# Nanobody design against an AlpA family transcriptional regulator

The target is a bacterial AlpA family transcriptional regulator: MADQAPTEERADDAPEKDEEEQRSTIYMLWPEVMRESTLSKTVIQRLMKRGKFPLPVQLSPNRVAWVRSEFEEWDEAKKRERALEVEAA

The starting nanobody, numbered sequentially like the target: QVQLVESGGGLVQAGGSLRLSCAASGRASSIQLTGWFRQAQGKEREFVATIRRIDGSTYYTNSVKGRFTISRDDATNTVYLQMNSLKPEDTAIYYCAASLFIFDSGGRRPSDYSYWGQGTQVTVSS

The two are predicted to dock like this:
């Protein structure tokens, strides 16, 4: 039985940022957007129709992608909205 | 990234009209919400009007209803504020603001907007 999660044999300088350099730093595809937002495709599509989620860029006729910085702006705005609701209550 | 530039401010006599413009550049086609705010000397920035891109719906603070009209030109990524029947109380620096998203707060708070212009002065003399 492993005595620990494998995290202990890794240095604190684990290259998580290097993994981001291997991914597109500009764009996010459907799998990443769903994973990072924790929302289903159907929910994201509904939110986009209401102007409540970042709109993708059409990279080609068969490929859409989200601008990473716009997704990050959306995430920060959701956190800010929650904080304001708590203070108003 | 989005950049906003206001224009059209100036000095006008009470009862007169001005049209402010807010030209957006950069990722301007991603803007979902554009608003106008104003700040009179010694006062806090206050909401004036907002327009939603998705359906063109608008909302105005009560003191400007019937006098001000917000509109958008998608071809030029420009939002306008037509200000009629101006009063000395309308004197302020007017700021354009934009958001890539619409939130339940409806765009009436400055915190709803991530991008801001530098402002344009409107002075209404009696």

All structures and binding outcomes here are computed predictions, and none comes from an experiment.

## 1. R109Q

The starting nanobody is the first reference, the design each candidate must beat. Its R109, in CDR3, only grazes target L84. Predicted affinity is essentially unchanged, so the reference stands. Q109 makes no lasting target contact, and binder F101 loses its packing on target F53 and P54. The arginine probably contributes little.

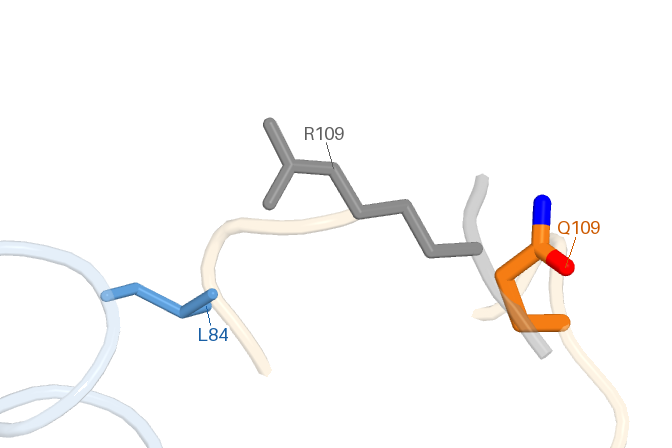
R109Q beside target L84, with the old side chain in gray, the new one in orange and target residues in blue. In every panel, a dashed line is a polar contact in that particular model; the text counts only contacts that most of the models share.

## 2. Q32G + L100W + D104S

Q32 in CDR1 rests on target G51, and L100 in CDR3 on target E70. D104 forms a salt bridge with target K52 and a backbone hydrogen bond to target E81, whose negative charge lies near its own. Predicted affinity falls, and the changes are dropped. The model cannot place this candidate reliably, so no single change can be blamed.

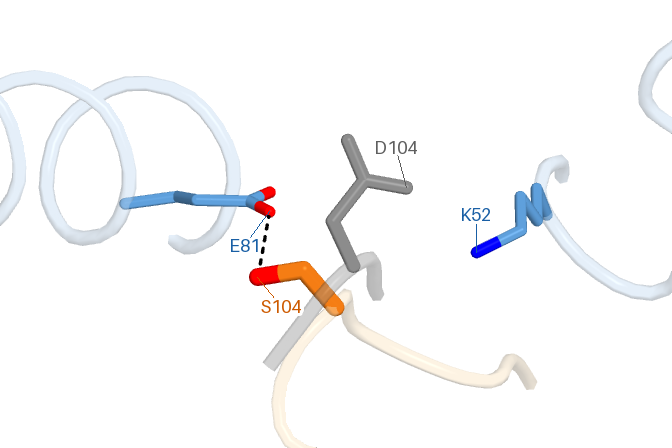
D104S with target K52 and E81.

## 3. I54V + I102V + Y115R

I54 in CDR2 lies against target R50. In CDR3, I102 packs on target G51 and hydrogen-bonds to it backbone to backbone, while Y115 touches and hydrogen-bonds to target E73. Predicted affinity rises sharply, making this the reference.

V54 keeps the R50 contact, and V102 keeps the backbone bond without the packing. R115 forms a salt bridge with E73, which also gains a hydrogen bond from binder S114. The charge pair is a plausible cause, though this candidate cannot separate the three changes.

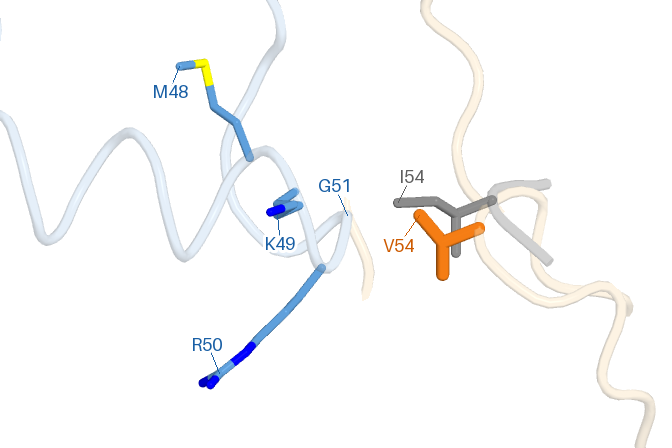
I54V with target M48, K49, R50 and G51.

## 4. D104G

Binder D104 pairs with target K52 but also sits near the like charge of target E81. Removing its side chain is expected to enhance affinity, and G104 joins the reference. The glycine gives up the salt bridge and only brushes E81. Relief from repulsion, or a more flexible backbone, may outweigh that loss.

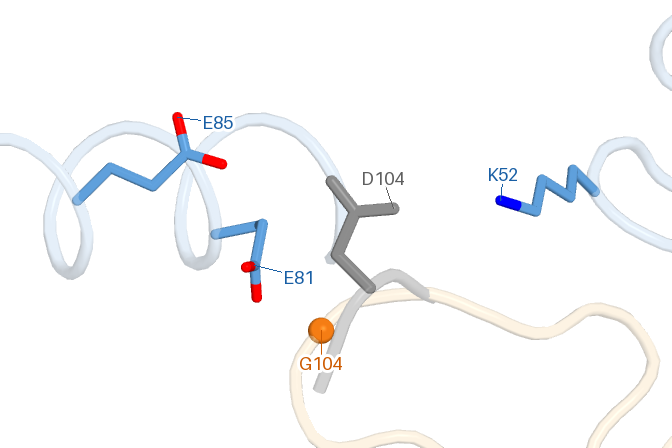
D104G with target K52, E81 and E85.

## 5. R115Y

This change restores the original tyrosine where binder R115 forms a salt bridge with target E73. Predicted affinity is much lower, so arginine stays. Y115 still hydrogen-bonds to E73, but a neutral hydroxyl appears to be a poor substitute for a positive charge. With the position now isolated, R115 looks like a major source of candidate 3's gain.

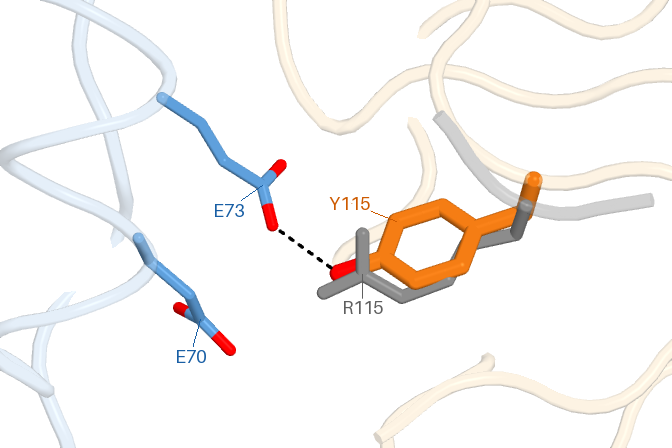
R115Y with target E70 and E73.

## 6. F101V

In the reference, F101 of CDR3 nestles among target K52, F53 and P54 on a loop and E73, W74 and A77 on a helix. Valine is expected to reduce affinity and is not kept. It holds the loop contacts and W74 but misses E73 and A77, while binder F103 loses touch with W74. The small side chain probably underfills the site.

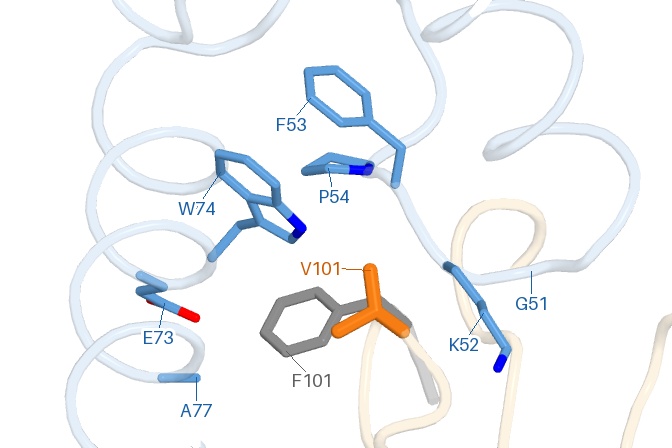
F101V with target K52, F53, P54, E73, W74 and A77.

## 7. R27K

R27 in CDR1 forms a salt bridge with target E70, hydrogen-bonds to the backbone of target L55 and leans on target V57. Predicted affinity falls steeply, and the reference is retained. K27 only skims target V57, V67 and E70. Charge alone seems insufficient: arginine's broad guanidinium group can engage a carboxylate and a backbone carbonyl together, which is harder for lysine.

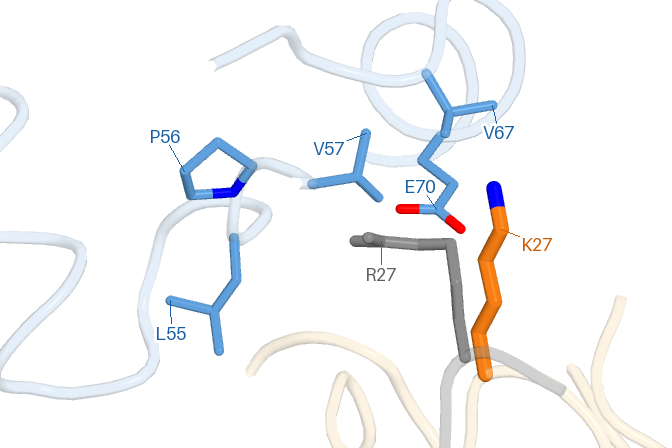
R27K with target L55, V57, V67 and E70.

## 8. F101W

A larger ring replaces binder F101, which spans target K52 to P54 and E73, W74 and A77. Predicted affinity holds about level, and phenylalanine remains. W101 reaches all of these except F53, and binder S114 loses its hydrogen bond to E73. The site apparently accepts another large, mostly nonpolar ring, and the S114 bond may be dispensable.

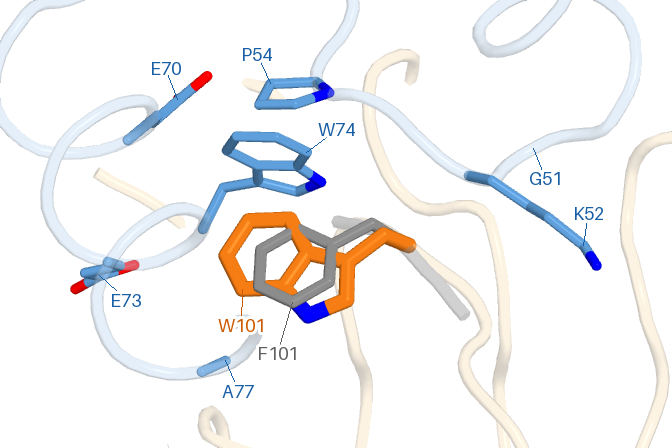
F101W with target K52, P54, E73, W74 and A77.

## 9. S105H

S105 in CDR3 has no persistent contact with the target. With histidine here, predicted affinity is lower, and the change is discarded. H105 makes no lasting contact either, so the contacts do not explain the result. An effect on loop shape is possible.

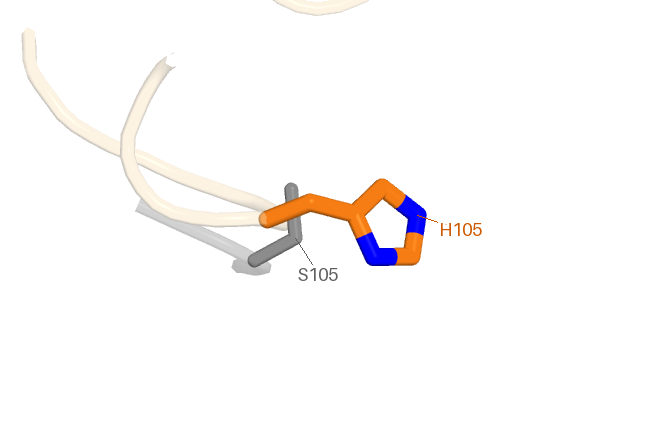
S105H, with no target residue near enough to draw.

## 10. R27I

Isoleucine replaces the binder arginine that links target L55, V57 and E70. This is expected to reduce affinity greatly, so R27 stays. I27 makes only glancing contact with E70. Short and nonpolar, it can supply neither the salt bridge nor the hydrogen bond. Together with lysine, it suggests a need for both arginine's charge and its shape.

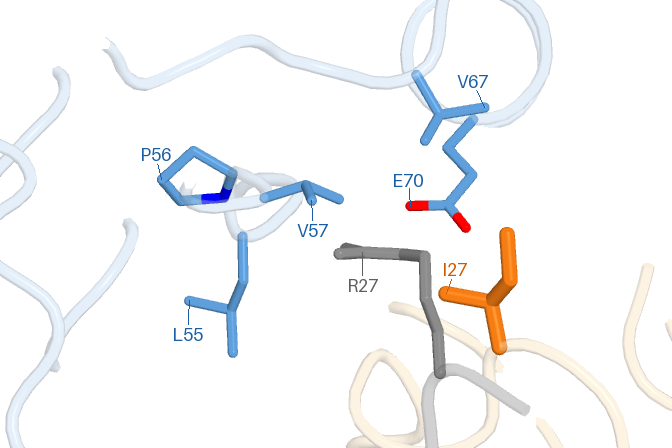
R27I with target L55, V57, V67 and E70.

## 11. F101Y

This change adds a hydroxyl to binder F101, the ring seated between the target's K52 to P54 loop and the helix carrying W74. Predicted affinity drops a long way, and the reference stands.

Y101 keeps target K52, W74 and A77 and hydrogen-bonds to the backbone of E73, but loses F53 and P54. The bond from binder S114 to E73 also disappears. Since tryptophan fits, bulk alone is an unlikely cause. The polar tip may instead pull the ring out of its seat.

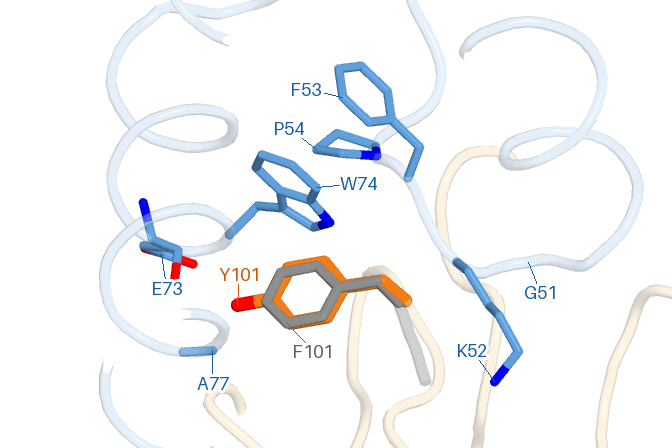
F101Y with target K52, F53, P54, E73, W74 and A77.

## 12. S29K + S114I + R115K

S29 in CDR1 lightly touches target L55, while binder S114 and R115 hold target E73 by a hydrogen bond and a salt bridge. Predicted affinity is far lower, and none of the changes is kept. K29 still just grazes L55, I114 hardly meets E73, and K115 has no stable target contact. Losing both links to E73 is the likely cause, though the changes are not separated.

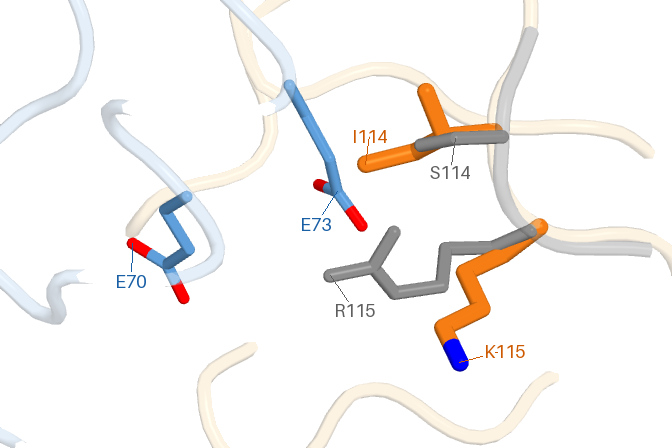
S114I + R115K with target E70 and E73.

## 13. F101L + F103W + R115V

Binder F101 fills the site beside target P54 and W74, F103 lies along target W74, A77, K78 and E81, and R115 pairs with target E73. The combination is expected to reduce affinity severely and is set aside. No dependable bound arrangement emerges. Removing R115 was costly in candidate 5 and may be here too, but each change's share is unknown.

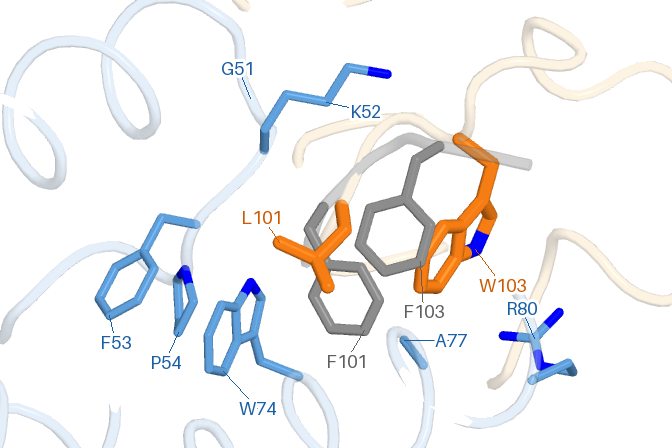
F101L + F103W with target K52, F53, P54, W74, A77 and R80.

## 14. F103L

Binder F103 covers a stretch of target helix comprising W74, A77, K78 and E81. Predicted affinity is higher with leucine, and this candidate becomes the reference. L103 packs only on A77, so the gain cannot be read from added contacts. A smaller nonpolar side chain may sit more easily on this partly charged surface, or let the neighboring backbone settle.

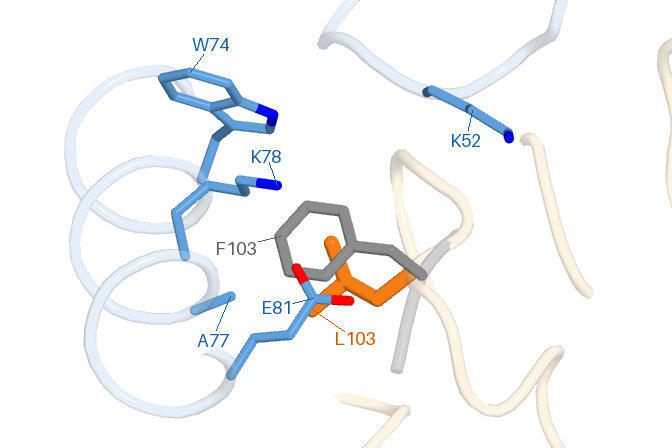
F103L with target W74, A77, K78 and E81.

## 15. R27G + F101L + G104T

Binder R27 ties together target L55, V57 and E70, and F101 occupies the site by target W74. The backbone of G104 now hydrogen-bonds to target E81. Predicted affinity falls heavily, leaving the reference in place. The candidate's position on the target is too uncertain to assign contacts. Earlier substitutions make the loss of R27 and F101 suspect, but no change is isolated.

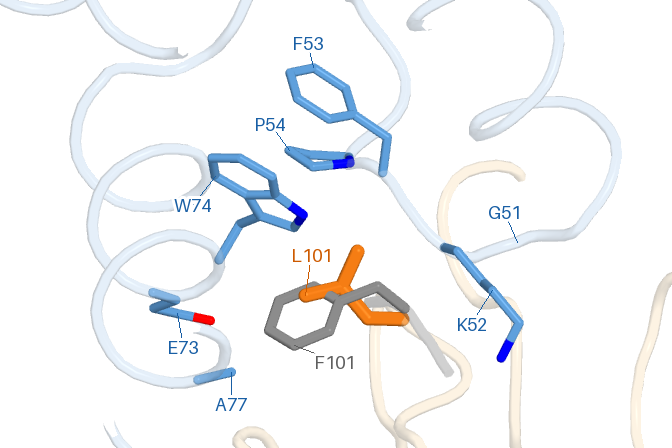
F101L with target K52, F53, P54, E73, W74 and A77.

## 16. T34S

T34 in CDR1 makes no sustained contact with the target. Predicted affinity barely moves, and threonine is retained. S34 also stays clear of the target, so the missing methyl group probably matters little.

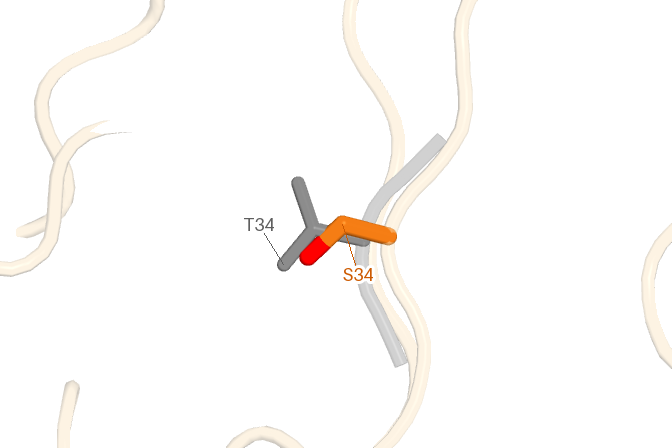
T34S, with no target residue close enough to show.

## 17. Q32Y + V102E + R115Y

Binder Q32 rests on target G51, V102 bonds to G51 through the backbone, and R115 pairs with target E73. Predicted affinity is much lower, and the changes are rejected.

Y32 packs on target G51 and L55 and hydrogen-bonds to the backbone of target M48. E102 preserves the backbone bond, and Y115 touches and hydrogen-bonds to E73 without a salt bridge. Binder V54, F101 and S114 lose their contacts with target R50, P54 and E73, respectively. R115Y was damaging alone and could explain the fall, leaving the other two changes unresolved.

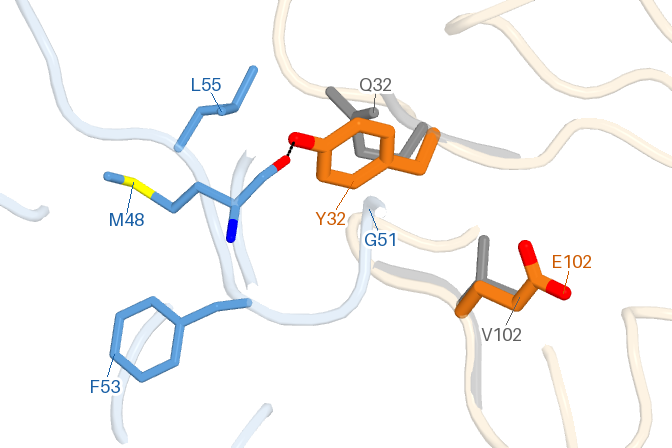
Q32Y + V102E with target M48, G51, F53 and L55.

## The best design and what the target wants

Candidate 14 is the best overall, carrying I54V + I102V + F103L + D104G + Y115R. Its predicted affinity is far above that of the start, and its interface is modelled with confidence.

Its sequence is: QVQLVESGGGLVQAGGSLRLSCAASGRASSIQLTGWFRQAQGKEREFVATIRRVDGSTYYTNSVKGRFTISRDDATNTVYLQMNSLKPEDTAIYYCAASLFVLGSGGRRPSDYSRWGQGTQVTVSS

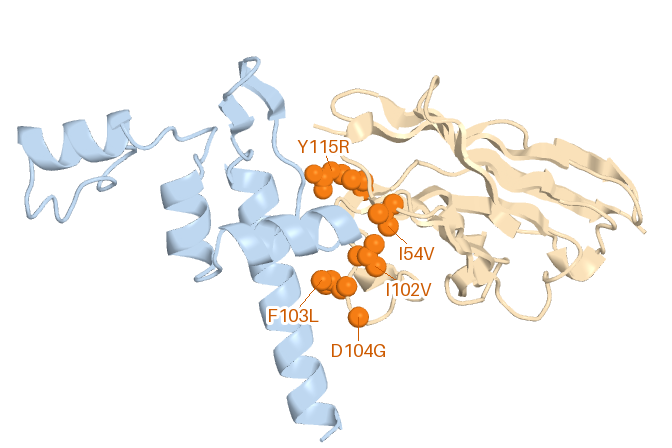
The final complex, with the target in pale blue, the binder in pale orange and side chains that differ from the start as orange spheres.

The predictions favor two binder arginines facing the target's acidic helix: R27 at E70, also reaching L55 and V57, and R115 at E73. They also favor a large, mostly nonpolar ring at binder position 101, between the target's K52 to P54 loop and W74. Phenylalanine serves, and tryptophan does about as well.

Farther along CDR3, smaller side chains are preferred: leucine at 103 against target A77, and glycine at 104 near target E81. Binder V102 bonds to target G51 through its backbone. Binder Q32, V54, L100 and S114 complete the interface at target G51, R50, E70 and E73, respectively, though their side chains were never varied alone.

The predictions argue against replacing either arginine, even with lysine at 27, and against valine or tyrosine at 101, aspartate at 104 and histidine at 105. They reward well-matched charge and shape more consistently than a longer list of contacts.